Designing an antibody Fv against tubulin polymerization promoting protein

The target was tubulin polymerization promoting protein from Clupeocephala, possibly a single domain of it: MLYFSLLTALEEAFRRFAIHGDTRATGKEMHGKNWSKLCKDCGVIDGKSITLTDVDIVFSKVKKKSARNITYDEFKTALAELARKKYKDKTGEERLRN

The starting Fv, with each chain numbered sequentially: VH: QVQLQESGPGLVAPSQSLSITCTVSGFSLTDSGINWVRQPPGKGLEWLGMINFGGDTGYNSALKSRLSISKDNSKSQVFLKMNSLHTDDTARYYCARGFISSFAYWGQGTTLTVSS VL: DIVLTQSPASLSASVGETVTITCRASGNIDDVLAWYQQKQGKSPQLLVYYADMLEDGVPSRFSGSGSGTQYSLKINSLQPEDFGSYYCQHIDDFSSTFGGGTKLEIK

Folding the sequences together gives this model.
Amino acid sequence: MLYFSLLTALEEAFRRFAIHGDTRATGKEMHGKNWSKLCKDCGVIDGKSITLTDVDIVFSKVKKKSARNITYDEFKTALAELARKKYKDKTGEERLRN
Amino acid sequence: QVQLQESGPGLVAPSQSLSITCTVSGFSLTDSGINWVRQPPGKGLEWLGMINFGGDTGYNSALKSRLSISKDNSKSQVFLKMNSLHTDDTARYYCARGFISSFAYWGQGTTLTVSS
Amino acid sequence: DIVLTQSPASLSASVGETVTITCRASGNIDDVLAWYQQKQGKSPQLLVYYADMLEDGVPSRFSGSGSGTQYSLKINSLQPEDFGSYYCQHIDDFSSTFGGGTKLEIK
Repeated sequence: MLYFSLLTALEEAFRRFAIHGDTRATGKEMHGKNWSKLCKDCGVIDGKSITLTDVDIVFSKVKKKSARNITYDEFKTALAELARKKYKDKTGEERLRN
Repeated sequence: QVQLQESGPGLVAPSQSLSITCTVSGFSLTDSGINWVRQPPGKGLEWLGMINFGGDTGYNSALKSRLSISKDNSKSQVFLKMNSLHTDDTARYYCARGFISSFAYWGQGTTLTVSS
Repeated sequence: DIVLTQSPASLSASVGETVTITCRASGNIDDVLAWYQQKQGKSPQLLVYYADMLEDGVPSRFSGSGSGTQYSLKINSLQPEDFGSYYCQHIDDFSSTFGGGTKLEIK
């Protein structure tokens, strides 16, 4: 029950950012610009552990070749990649607390 | 700190070959790619080519037959090689870190003069 | 290959004025456009990415706009430190191109 509610909230957030500022967007896929904006607005890009280039690379890794957009499944994979990178430089104790 | 530093021969004769090295620090070449850009004196920027984190390359189509980009991840070095130099190849050569949206970090550049 | 046409090639303006530099792409680039400032003798510095997203540390008097094939960089209330050259750039997976540049001179 709680697990499904959390997944629904994440999917709704994906759709909101996928259509942000793009009148032709359907909310099914997210453009790289909206991915970057999400990362900037949420503080993922911090100038220390995660840079603009890092979020671009993660997007490129999860997208289909020649695509400029990612699906919700690819978005979840991208978030997982960023989480691993963000905690790479932290101690084991720091990771456990998070 | 992310840093990029170019090093090269400075002066080369026409028809010879060029090799310029970009040495990077503050990030791993297994995590990020490198682009090469040149600027002739008093002129604009010209993209030359790139190598991504996985070792895939792309080149400016007008120069492709003369260019080769490679890297050594363990030495944090990227190499630009250019054959059959002309005097028109005289420029400042930069390496830059960036991918799909922008080049956010640039080296200071190194000057190549092609002259007899 | 995408070609970027920048205009004007050079521009003179006074401190406090507002200027606009344009970049036209030969095909739709879907907001994949960056703007750089280059001061004489220095490396280019990123100002804007994805057409309208301001790089951290860049003054808010800089703004980008546009879509499709037409893009602009606007500089409000020019400062003496804003003179120099400006370049637009488009990036694909394995290629990139720059506009021809705009030299901004302060009167």

Every structure and binding effect described here is a computational prediction, not a measurement.

In the first round, introducing heavy-chain D56->N and F99->S with light-chain M53->D was predicted to improve binding. Heavy-chain F99 had rested against target I57 and S60, whereas the serine sat by target T53 and D56 and hydrogen-bonded to that aspartate. Light-chain M53 had lain along target K33, S36 and K37, and its acidic replacement formed a salt bridge with K33. Light-chain D31 lost its own bridge to that lysine, while light-chain D56 gained one to target K40. Heavy-chain residue 56 made no lasting contact in either form. The new polar pairings plausibly helped, though no mutation was tested alone. This variant became the parent sequence.

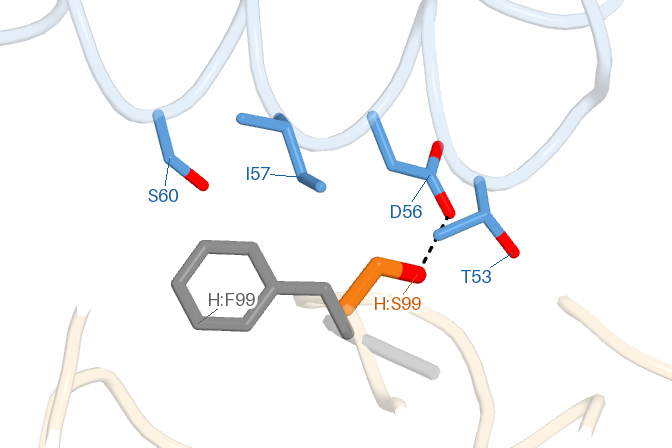
Heavy-chain F99->S beside target T53, D56, I57 and S60, with the old side chain in gray, the new one in orange and target residues in blue. The close-ups each come from a single predicted structure, whose polar contacts are dashed; the description keeps to bonds found in a majority of the models.

Light-chain Y50->H was likely a setback, and was not kept. The tyrosine had covered target H31, G32 and K33 and made a backbone hydrogen bond to K33. Histidine retained only some packing against K33, and the bridge from light-chain D53 disappeared too. The smaller ring was probably unable to span this patch.

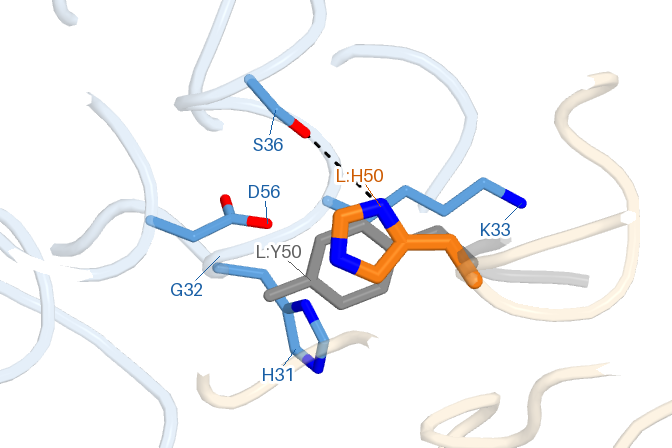
Light-chain Y50->H with target H31, G32, K33 and S36.

With heavy-chain S102->N and light-chain Y50->R, the Fv was expected to bind far worse. Heavy-chain S102 had only grazed target L52. The variant could not be placed reliably, so no new contacts could be read, but trading the tyrosine for a positive charge beside target K33 was a reasonable suspect. The parent sequence stood.

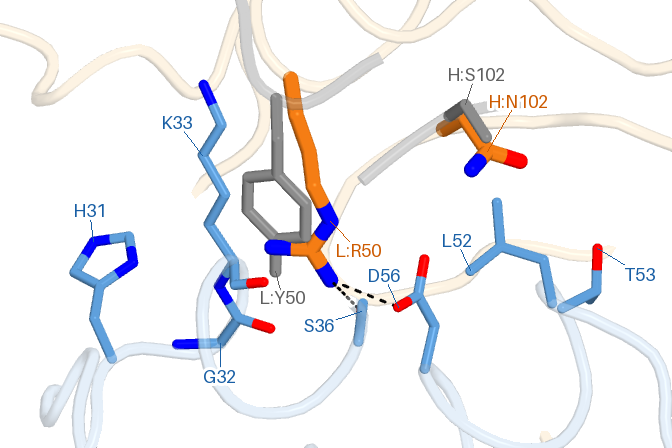
Light-chain Y50->R and heavy-chain S102->N with target H31, K33 and L52.

For this binder, heavy-chain Y105->W with light-chain D30->I and Y50->F greatly hindered predicted binding, and the set was dropped. Heavy-chain Y105 had only skimmed target T51 and T53, but light-chain D30 had made a salt bridge to target R68 that isoleucine could not supply. Phenylalanine kept the ring of light-chain Y50 without its hydroxyl. With no trustworthy complex and several changes at once, the hydroxyl's importance stayed unknown.

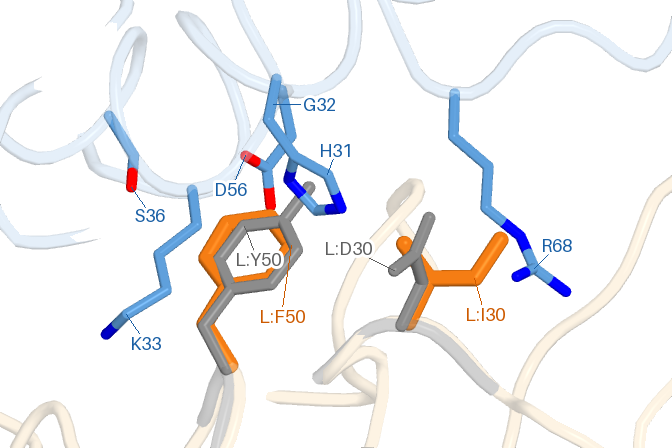
Light-chain Y50->F and D30->I, laid onto the earlier design's pose, with target H31, K33 and R68.

Modeling suggested that heavy-chain S101->K with light-chain Y49->A and Y50->Q loosened binding sharply relative to the parent sequence, which was retained. Heavy-chain S101 had hydrogen-bonded to target D56, and light-chain Y49 had leaned on target L52. Again no dependable arrangement emerged. Lysine might seem a natural partner for an aspartate, but it is much longer than serine, and any benefit could have been swamped by the loss of both aromatic rings.

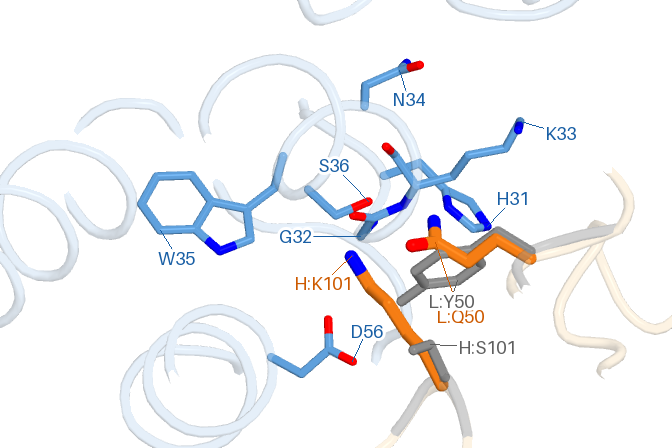
Light-chain Y50->Q and heavy-chain S101->K, laid onto the earlier design's pose, with target K33, S36 and D56.

When heavy-chain D31->G and light-chain D56->S were introduced, predicted binding stayed about the same. Heavy-chain D31 had only brushed target I57, K61 and K85, so glycine had little to lose. The light-chain serine gave up the salt bridge to target K40, suggesting that this pairing was worth little, as is common for charges exposed to water. Neither mutation was carried forward.

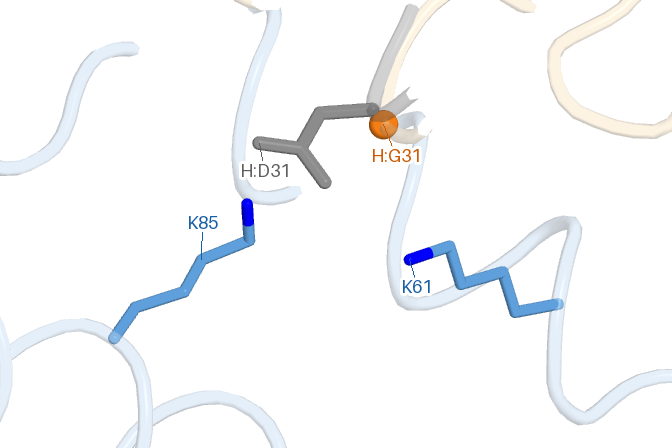
Heavy-chain D31->G with target K61 and K85.

Heavy-chain G33->H was likely an improvement, and it joined the parent sequence. Glycine had made no stable contact from this spot in CDR-H1, while the histidine ring reached target I57. Nearby, heavy-chain D31 now formed salt bridges with target K61 and K85. Heavy-chain S99 and I100 lost packing against target T53 and D56, respectively, but covering a hydrophobic side chain on the target's helix and engaging the lysines apparently outweighed that.

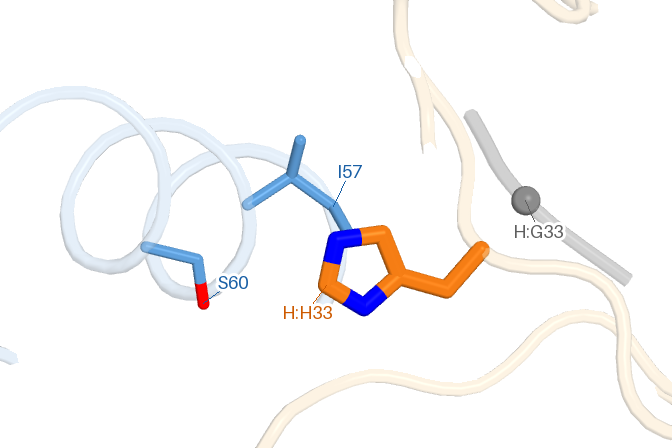
Heavy-chain G33->H with target I57 and S60.

With heavy-chain S99->W, the Fv was expected to bind worse. Tryptophan touched target D56, S60 and K63 but lacked the serine's hydrogen bond to D56. Heavy-chain H33 gained a hydrogen bond to target S60 and light-chain I29 a backbone one to target R68, while light-chain Y50 left target H31 and light-chain D53 lost its bridge. The bulky ring seemed to shift the whole fit, and serine stayed.

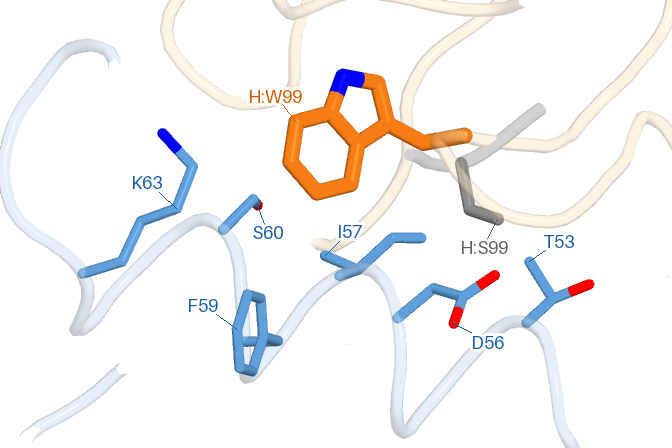
Heavy-chain S99->W with target D56, S60 and K63.

Heavy-chain S99->T with light-chain D53->M hindered binding in the prediction and was set aside. Threonine preserved the hydrogen bond to target D56 and added contact with target T53 and I57, yet heavy-chain R97 lost its salt bridge to target D54. The restored methionine lay against target K33 and K37, and light-chain D31 resumed bridging to K33. Either the extra methyl group or the missing acid could have been responsible.

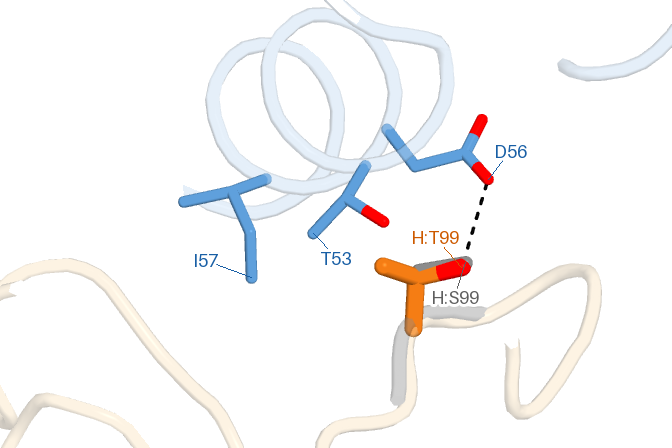
Heavy-chain S99->T with target T53, D56 and I57.

The modeled complex suggested that light-chain F94->Y left binding essentially unchanged. Phenylalanine had no persistent contact from this CDR-L3 position, and the added hydroxyl brought the side chain only just within reach of target K65. That was probably too peripheral to matter, and the parent sequence remained.

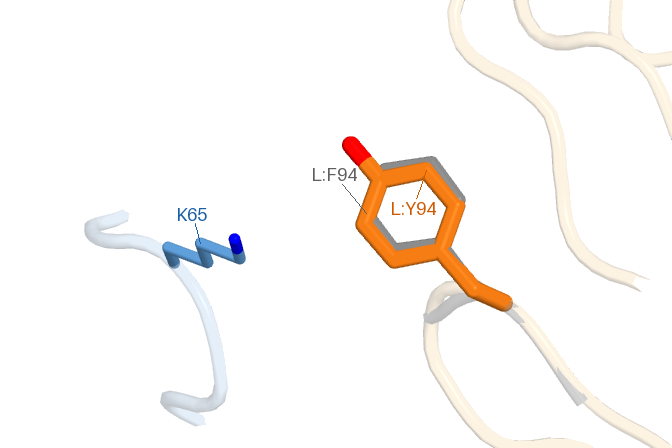
Light-chain F94->Y with target K65.

Introducing heavy-chain A104->F and light-chain D31->N was predicted to weaken binding, so neither was kept. Old and new side chains alike only grazed the target, at T53 for the heavy-chain position and K33 for the light-chain one. Heavy-chain H33 even gained a hydrogen bond to target S60, and light-chain N28 a backbone one to target R68. The contacts did not explain the decline.

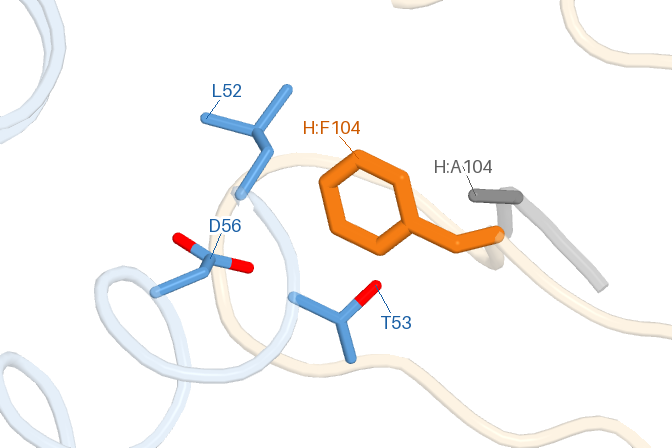
Heavy-chain A104->F with target L52, T53 and D56.

Heavy-chain D31->V, R97->Y and S101->N together were likely a major setback, and were discarded. Valine gave up the salt bridges to target K61 and K85 for a faint touch on I57. Tyrosine lay against target T53 and I57 but replaced the arginine's salt bridge to target D54 with a hydrogen bond. Asparagine still bonded to target D56, although heavy-chain S99 no longer did. Losing so much charge pairing was the most plausible cause.

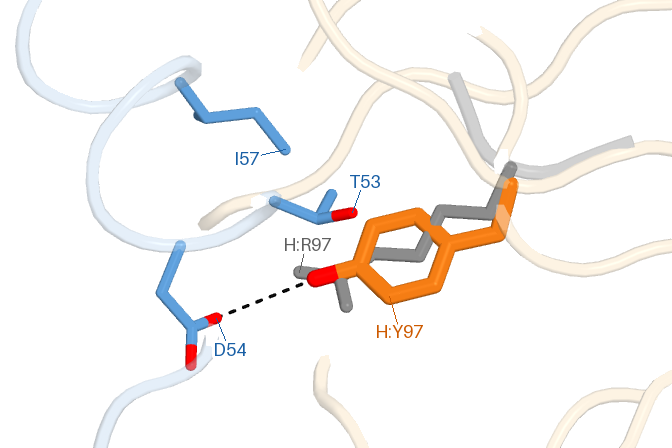
Heavy-chain R97->Y with target T53, D54 and I57.

With heavy-chain G98->I alone, the Fv was expected to bind far worse, and glycine was retained. It had made only slight contact with target T53 and I57, and the variant yielded no reliable complex. A branched side chain may have had no room there, or CDR-H3 may have needed a backbone shape that glycine adopts more easily.

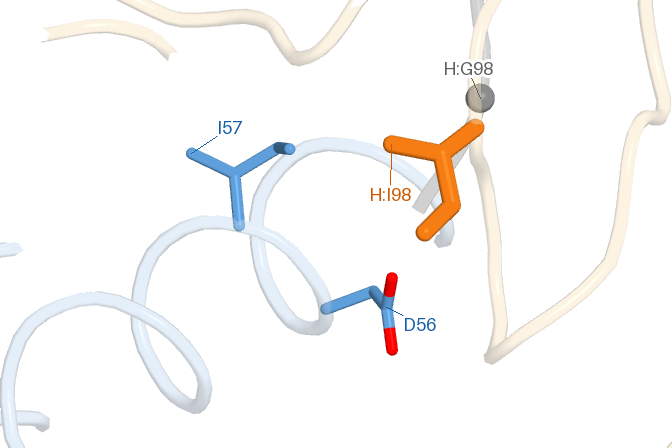
Heavy-chain G98->I with target D56 and I57.

For this binder, heavy-chain F53->D with light-chain D31->W helped predicted binding, and both entered the parent sequence. Heavy-chain F53 had rested against target K61, and the aspartate formed a salt bridge with it, taking over from heavy-chain D31. Light-chain D31 had scarcely reached target K33, whereas tryptophan spread across target D22, H31 and K33. Heavy-chain S99 also regained target T53. An acid suits a lysine's tip and a broad ring suits histidine and a lysine's stem, so either mutation could have contributed.

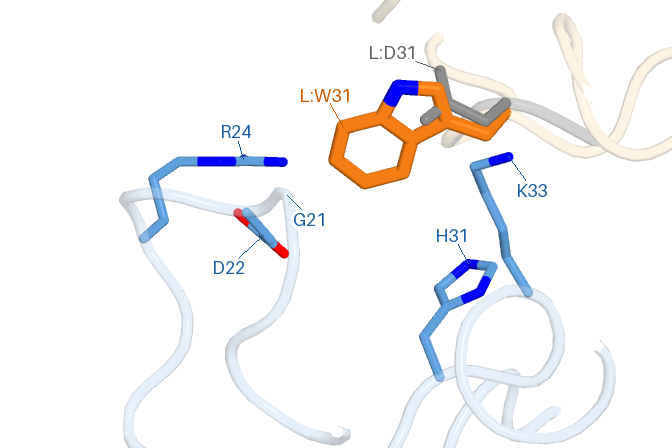
Light-chain D31->W with target D22, H31 and K33.

Modeling suggested that heavy-chain A104->N and Y105->L with light-chain Y49->M loosened binding greatly, and they were not adopted. Asparagine gained a hydrogen bond to target T53, leucine lost the tyrosine's slight contacts, and methionine still met target L52. However, heavy-chain R97 lost its bridge to target D54, and heavy-chain S99 lost its packing against target T53 and D56. Changes at the base of CDR-H3 may have unsettled the loop.

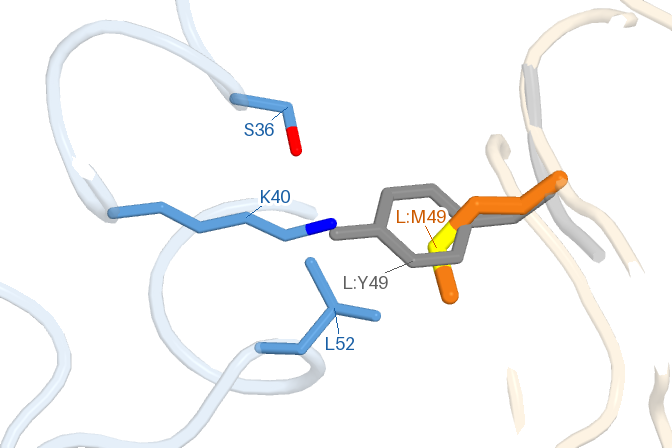
Light-chain Y49->M with target S36, K40 and L52.

The best design carried heavy-chain G33->H, F53->D, D56->N and F99->S with light-chain D31->W and M53->D. It was predicted to bind far better than the start, with moderate confidence in the modeled interface.

Its sequence was: VH: QVQLQESGPGLVAPSQSLSITCTVSGFSLTDSHINWVRQPPGKGLEWLGMINDGGNTGYNSALKSRLSISKDNSKSQVFLKMNSLHTDDTARYYCARGSISSFAYWGQGTTLTVSS VL: DIVLTQSPASLSASVGETVTITCRASGNIDWVLAWYQQKQGKSPQLLVYYADDLEDGVPSRFSGSGSGTQYSLKINSLQPEDFGSYYCQHIDDFSSTFGGGTKLEIK

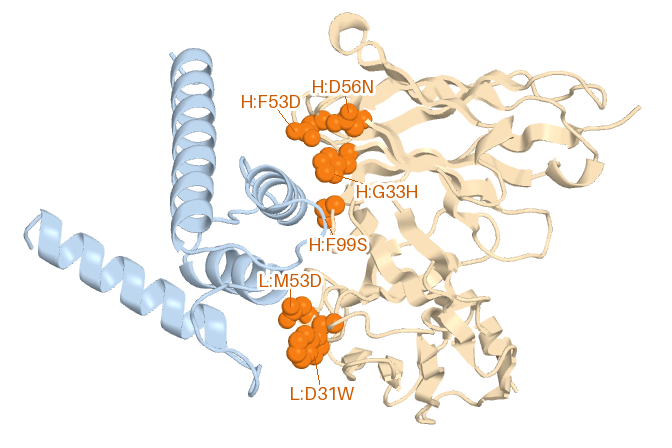
The whole final complex, with the target in pale blue, the binder in pale orange and side chains that differ from the start as orange spheres.

Overall, the predictions favored a compact, polar CDR-H3 against the target helix bearing T53, D54 and D56: arginine at heavy-chain 97, glycine at 98, and serines at 99 and 101, with histidine at heavy-chain 33 covering target I57. They favored aromatic rings at light-chain 31 and 50 over target H31 and K33, with light-chain Y49 against target L52. Acids met the surrounding positive charges: heavy-chain D31 and D53 at target K85 and K61, light-chain D52 and D53 at target K33, and light-chain D92 and D93 at target R68 and K63. Many of these positions were never tested alone, and the bridge to target K40 appeared dispensable.

The clearest things to avoid, by these predictions, were bulk at heavy-chain 98 or 99 and replacing light-chain Y50. Every variant that altered heavy-chain 104 or 105, or was seen to break the bridge from heavy-chain R97 to target D54, also fared worse, even when it gained contacts elsewhere.